The starting design is a 118-residue nanobody directed at a thioesterase superfamily protein from Acidocella.

Target sequence: MQLSDFPLKSHDKIRYSDVDRQGHVNNAVFVTYLETARTDLLEQIVPGFWDSAYGIVAARLELDYRAELFWPGIVETGTALASIGRTSMVIEQAMFQEGRLVAQAKTVLVLIDAKTHKPVPVPDDLRAKLMAFVRPSA

Starting nanobody: QVQLVESGGGLVQAGGSLRLSCVVSGSVGSIGSIGWYRQAPGKQRELVAAINSDGTTYYVDSVKGRFTISKDNAKKTVYLQMNSLKPEDTADYFCNLFQLLGSPIEVWGQGTQVTVSS

Co-folded model of the target and the binder:
Amino acid sequence: MQLSDFPLKSHDKIRYSDVDRQGHVNNAVFVTYLETARTDLLEQIVPGFWDSAYGIVAARLELDYRAELFWPGIVETGTALASIGRTSMVIEQAMFQEGRLVAQAKTVLVLIDAKTHKPVPVPDDLRAKLMAFVRPSA
Amino acid sequence: QVQLVESGGGLVQAGGSLRLSCVVSGSVGSIGSIGWYRQAPGKQRELVAAINSDGTTYYVDSVKGRFTISKDNAKKTVYLQMNSLKPEDTADYFCNLFQLLGSPIEVWGQGTQVTVSS
């Protein structure tokens, strides 16, 4: 598994404050890096999405820690869609440092009405754009 | 710089078939999707079917089993095969390309009219 296997690539600069007492990035911070990559995806597809009538909530995260992540440096995240459901999306992500796989994640996101916070169907035009980033199952 | 040209529309009797073509000219990235949309008189434009660069397809419920989207990469052409046509399929049909080429790019074709008579 390599970063080049993903249609979307993003990165974060690792902060000194991200490091815990054990000398590597705190496991909880990995979630923040994954979220940055996902929100970058939506902003690229629909500029201004975050000012729209829609919101996104994470319903499930499966995160496998494969290696430690170290300061200083960057973390690079590959992002793809595994599937697009009626109201939901399954996102696959992998995190790398200097080519080393440090984490893998699968996230279920649910599209919601920004005012009522209830799930809503993925609009057809958004679905068609999201399809650009869907990877076929191996 | 990218252009989409639709063809294949026309008048057909209910139960008949038509094949729409969308020819893509210009620079096409490796990450993208092409969708067929339709707009009936007095209605909003709606997605019908879509296909991405890897060949993954999607169909709205109203056309599942009747319409097939496909592509020919050598001809840079995306097709919509429409079978078992109904009067409610009458609309202008538009091809749409979304791609990521450094930045997001969206292009629409001019449309081709499909009329299904009873």

Residues are numbered sequentially along each chain, not by an antibody scheme. All structures and binding changes described here are computed; none is measured.

The nanobody sits mainly against the target's helical stretch from D124 to F133 and the loop that follows. CDR1 and CDR2 hydrogen-bond to the target backbone, while CDR3 reaches target Q44, I45, K129 and F133. Replacements are always in the binder, and each candidate is built on the working design, the best so far.

## Candidate 1

S33→W + F98→N alters CDR1 and CDR3. S33 hydrogen-bonds to the backbone of target A128 and touches M131 and A132; F98 lies against target I45, K129, A132 and F133. Put simply, the pair is predicted to make the binder stick far less tightly. No reliable binding arrangement emerges. Tryptophan may crowd the helix, while asparagine gives up a broad nonpolar contact.

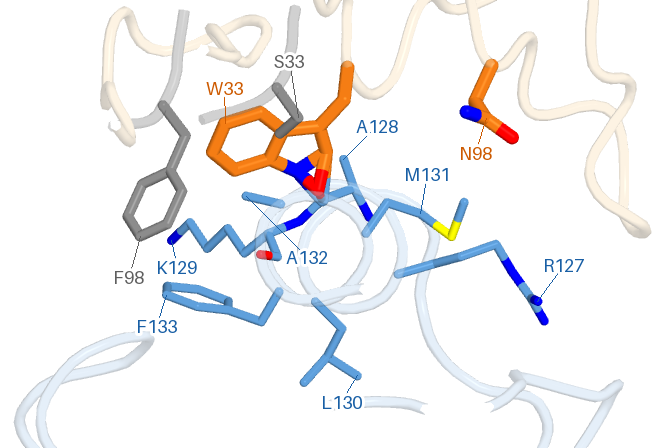
S33→W + F98→N near target A128, K129, A132 and F133, with old side chains gray, new ones orange and target residues blue. In every panel, a dashed line is a polar contact in that particular model; the text goes by what most predictions agree on, which may be fewer bonds.

## Candidate 2

A50→P + Y58→S replaces CDR2 residues that rest on target M131, with Y58 also meeting R127. Predicted binding is sharply reduced, and the complex is poorly defined. Proline may distort the binder's strand, and serine offers little of tyrosine's surface.

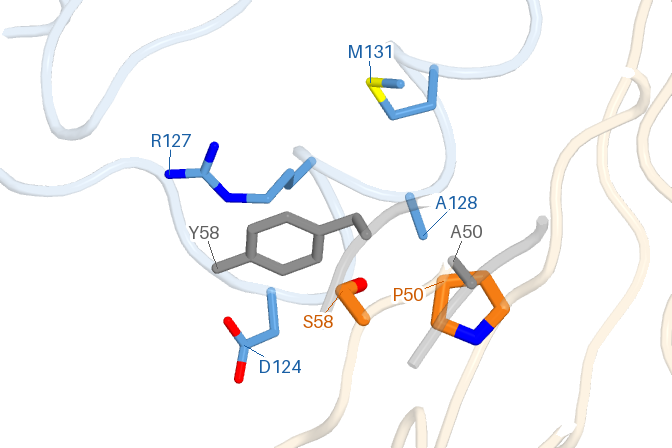
Y58→S + A50→P beside target R127 and M131.

## Candidate 3

Y58→V + F98→L exchanges the rings over target R127 and M131 and over the I45/F133 patch. In this variant, the modelled hold is much weaker, with no dependable placement. Both new residues are nonpolar, so hydrophobicity alone appears insufficient.

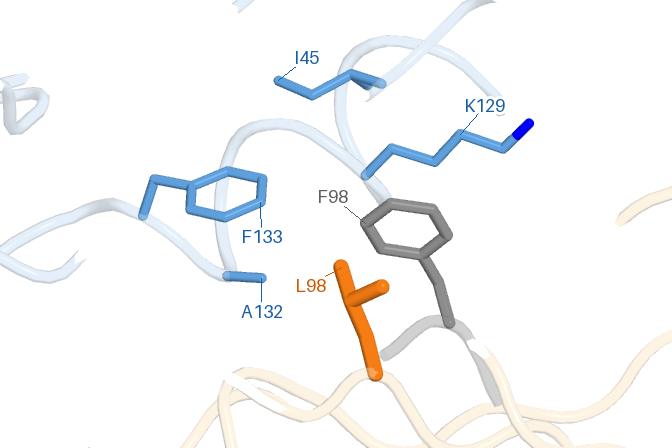
F98→L among target I45, K129, A132 and F133.

## Candidate 4

In G32→L + D54→I + F98→D + E106→W, G32 grazes target A132, D54 touches P136, F98 covers the nonpolar patch and E106 forms a salt bridge with K129. Compared with the working design, the candidate shows a large predicted loss of affinity. Its position is unresolved. Burying aspartate at 98 is one plausible cost among several.

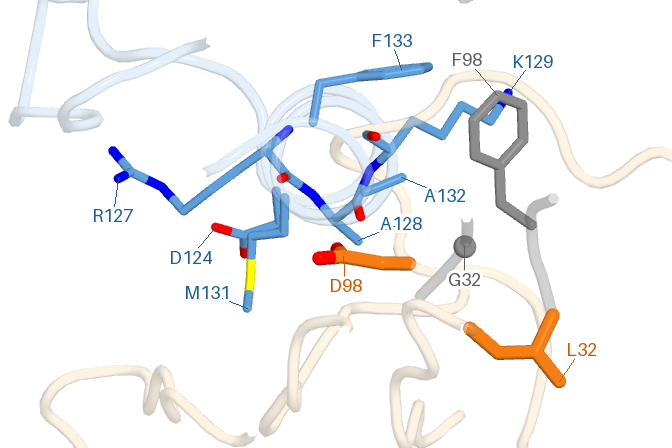
F98→D + G32→L, overlaid on the earlier pose, near target K129, A132 and F133.

## Candidate 5

S33→D + A50→Y + D54→E + Y58→T changes residues around target M131, along with the contact to P136. The set is expected to make the binder stick far less tightly, and no convincing complex forms. Aspartate is a poor partner for backbone carbonyls, and tyrosine may not fit where alanine did.

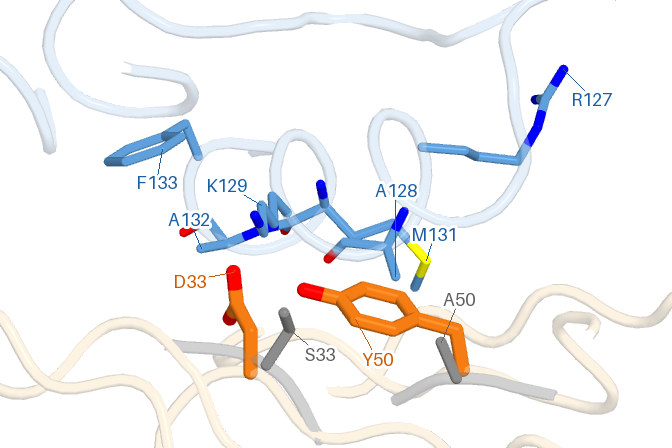
S33→D + A50→Y, overlaid on the earlier pose, near target A128, M131 and A132.

## Candidate 6

In T56→I + F98→E, T56 only skims target M131, V134 and P136, whereas F98 lies against I45 and F133. Computed binding falls steeply, leaving no trustworthy arrangement. A charge in the nonpolar patch is the likelier cause, though it is not tested alone.

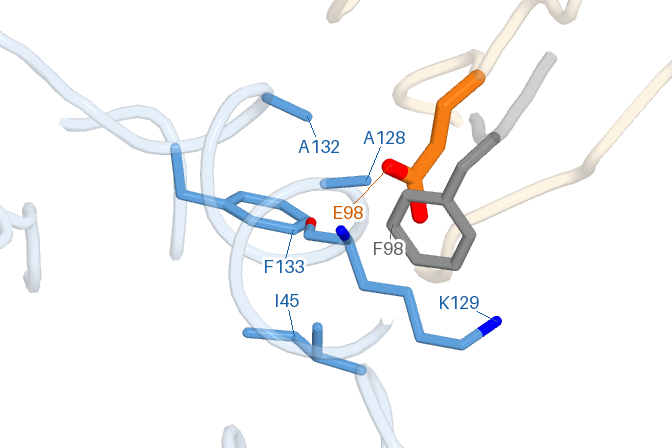
F98→E facing target I45, K129, A132 and F133.

## Candidate 7

G32→L + S33→D + D54→E + T56→R affects the hydrogen bond to target A128 and contacts with A132 and the V134–P136 loop. The variant's predicted hold is much weaker, and its placement is uncertain. Charge beside the helix backbone may again contribute.

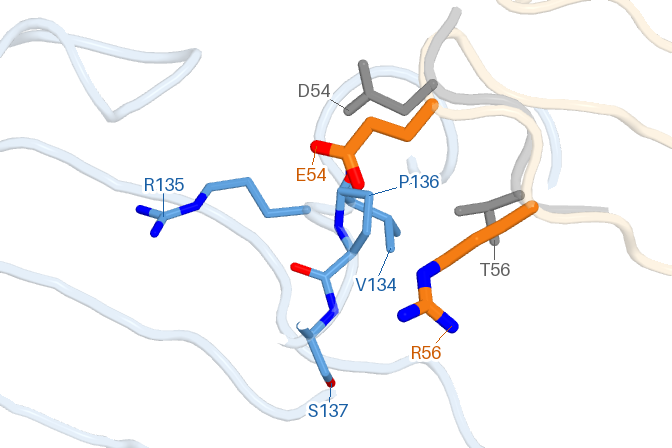
T56→R + D54→E, overlaid on the earlier pose, beside target V134, R135 and P136.

## Candidate 8

S33→P + A50→Y replaces small residues touching target M131. Against the working design, the candidate shows a large modelled loss of affinity, with no settled binding mode. Proline cannot donate serine's hydrogen bond to target A128, and tyrosine may add crowding.

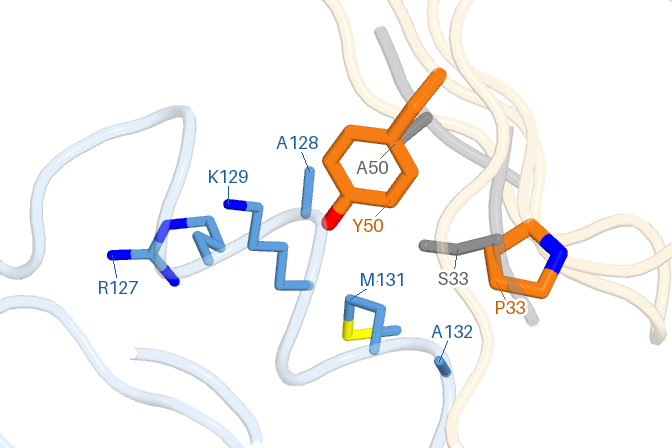
S33→P + A50→Y near target A128, M131 and A132.

## Candidate 9

S33→Y + F98→L changes residues that both touch target A132. Put simply, the binder is predicted to stick far less tightly. No credible complex results, consistent with limited room at 33, although leucine at 98 could share the blame.

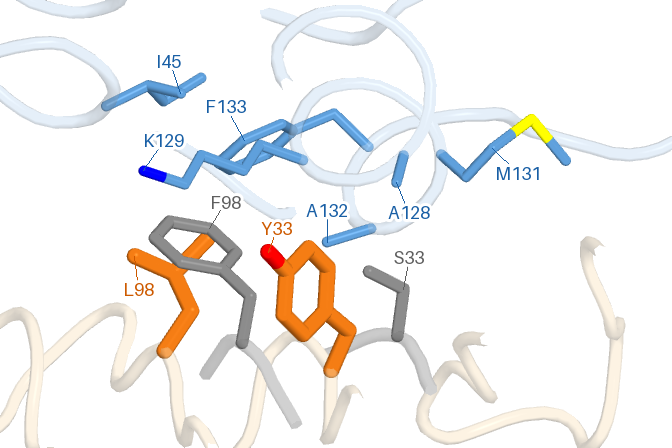
S33→Y + F98→L near target I45, A128, A132 and F133.

## Candidate 10

S33→T + T56→I alters the hydrogen-bond donor to target A128 and the residue skimming the target loop. Predicted binding improves. T33 bonds to the backbone of both A128 and A132, and I56 settles against V134, R135 and P136. Threonine keeps a hydroxyl with little added bulk, and isoleucine supplies nonpolar surface, so either may help. Both enter the working design.

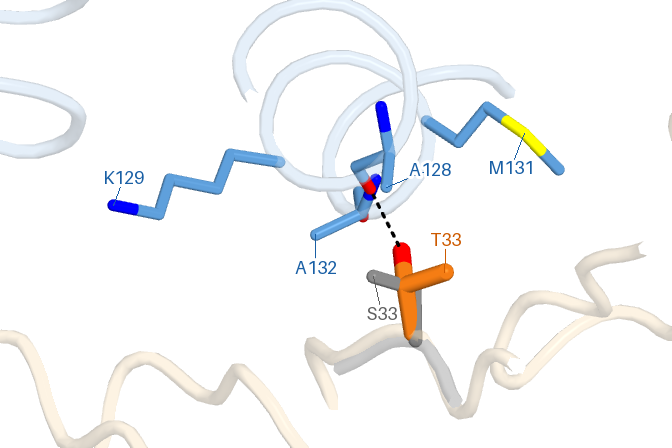
S33→T against target A128, M131 and A132.

## Candidate 11

In I51→H + Y58→D, I51 brushes target M131, while Y58 covers both R127 and M131. The variant's computed hold is weaker. H51 remains marginal, and D58 loses R127 despite its complementary charge. A new backbone hydrogen bond between binder L47 and target D124 does not compensate. The ring's surface probably matters more than charge here.

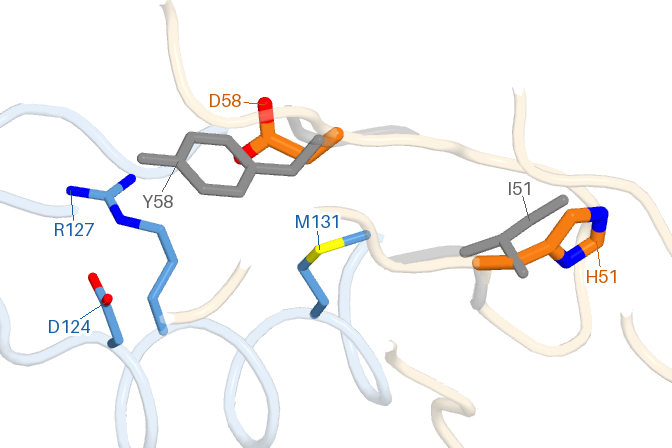
Y58→D + I51→H near target D124, R127 and M131.

## Candidate 12

In G32→Y + T33→V + F98→I + P104→L, G32 grazes target A132, T33 bonds to the helix backbone, F98 touches K129, A132 and F133, and P104 meets Q44. Relative to the working design, predicted affinity is essentially unchanged.

Y32 stays peripheral and V33 loses the hydrogen bonds. I98 lies against target A128 and K129, and L104 reaches I45 and K129. Binder I31 loses F133, and the E106 salt bridge disappears. New packing may offset these losses. The working design stays as it is.

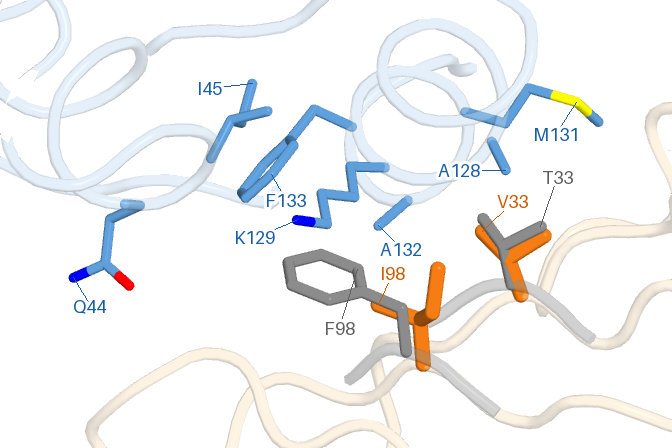
T33→V + F98→I near target A128, K129, M131 and A132.

## Candidate 13

Y58→R + F98→Q + L100→F + P104→I changes contacts with target R127 and M131 (Y58), F133 (F98 and L100) and Q44 (P104). The binder is expected to stick far less tightly and has no reliable placement. Arginine may repel target R127, and glutamine puts a polar group on nonpolar surface.

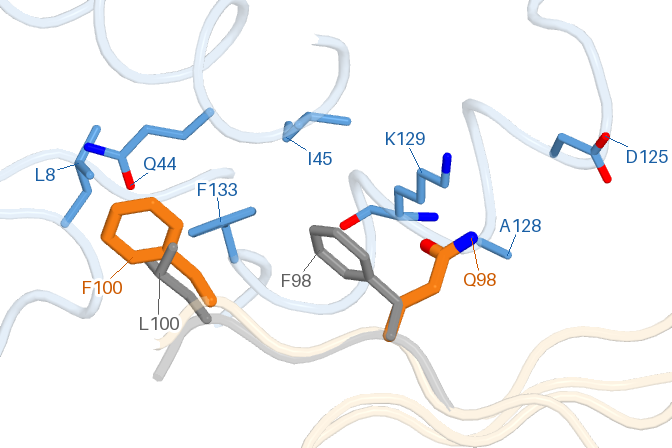
L100→F + F98→Q, overlaid on the earlier pose, near target L8, I45, K129 and F133.

## Candidate 14

L100→G + P104→V replaces the CDR3 residues touching target F133 and Q44, respectively. Modelled binding is reduced. V104 keeps Q44 and G100 forms a backbone hydrogen bond with it, but both position 100 and binder F98 lose F133. Uncovering that ring probably outweighs the new bond.

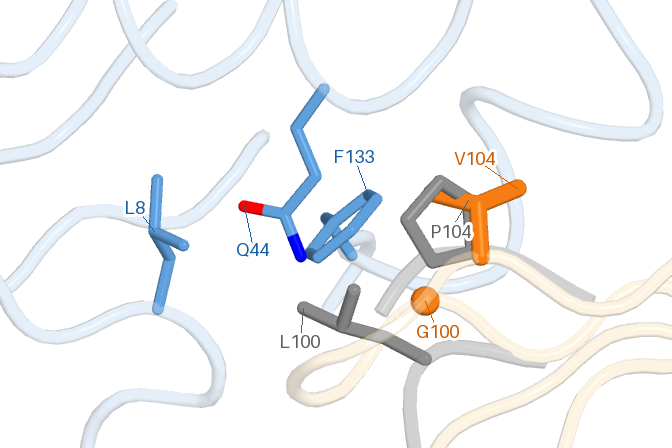
L100→G + P104→V beside target L8, Q44 and F133.

## Candidate 15

In G32→Y + L100→Y, G32 makes only glancing contact with target A132, and L100 rests on F133. The variant's predicted hold is stronger. Y100 keeps F133, reaches L8 and hydrogen-bonds to Q44, although the binder's E106 salt bridge is lost. Y32 gains no contact, so Y100 is the likelier contributor. Both are carried forward.

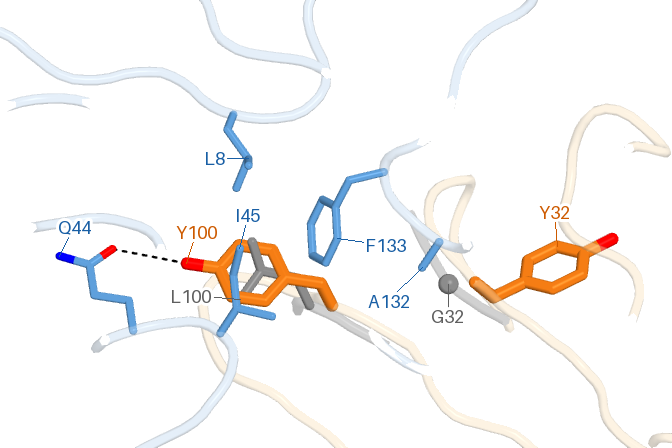
L100→Y + G32→Y near target L8, Q44, A132 and F133.

## Candidate 16

In S53→A + D54→Y + F98→I + P104→L, S53 has no consistent contact and D54 touches target P136. F98 covers target I45, K129, A132 and F133, while P104 now meets P47. Compared with the working design, the candidate shows a predicted gain in affinity.

A53 remains uninvolved, Y54 lies on target R135 and P136, and binder I56 gains contact with R135. I98 shifts to target A128 and K129 as L104 takes over I45 and F133. This handover may explain why F98 can be replaced here and in candidate 12, though no replacement is isolated. All four are kept.

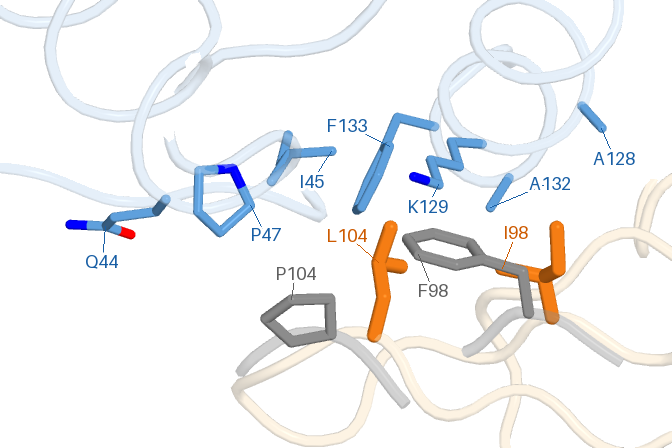
F98→I + P104→L among target I45, A128, K129 and F133.

## The final design and what the target favors

Candidate 16 is the best design overall, with a confidently modelled interface and much stronger predicted binding than the start. It carries G32→Y + S33→T + S53→A + D54→Y + T56→I + F98→I + L100→Y + P104→L.

Final nanobody: QVQLVESGGGLVQAGGSLRLSCVVSGSVGSIYTIGWYRQAPGKQRELVAAINAYGITYYVDSVKGRFTISKDNAKKTVYLQMNSLKPEDTADYFCNLIQYLGSLIEVWGQGTQVTVSS

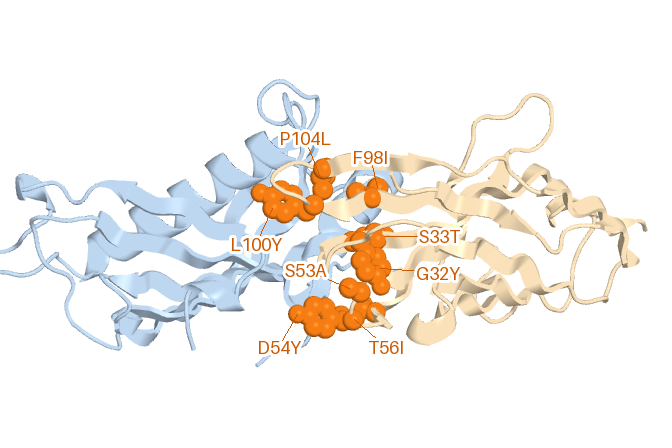
The final complex, with the target pale blue, the binder pale orange and side chains that differ from the start as orange spheres.

The predictions favor a compact residue at binder position 33, preferably threonine, bonding to the backbone of target A128 and A132. Binder N52 anchors the backbone of M131 and V134, while small A50 and aromatic Y58 flank M131. The target's V134–P136 loop suits tyrosine at 54 and isoleucine at 56.

In CDR3, the predictions favor keeping target I45 and F133 covered, either by F98 or by L104 paired with I98, with Y100 extending to target L8. The E106 salt bridge appears dispensable, and positions 32 and 53 add little direct contact.

Because replacements come in groups, the cautions are inferences. The predictions disfavor aromatic, charged or proline residues at 33, tyrosine or proline at 50, loss of the ring at 58, leucine or polar side chains at 98, and glycine at 100.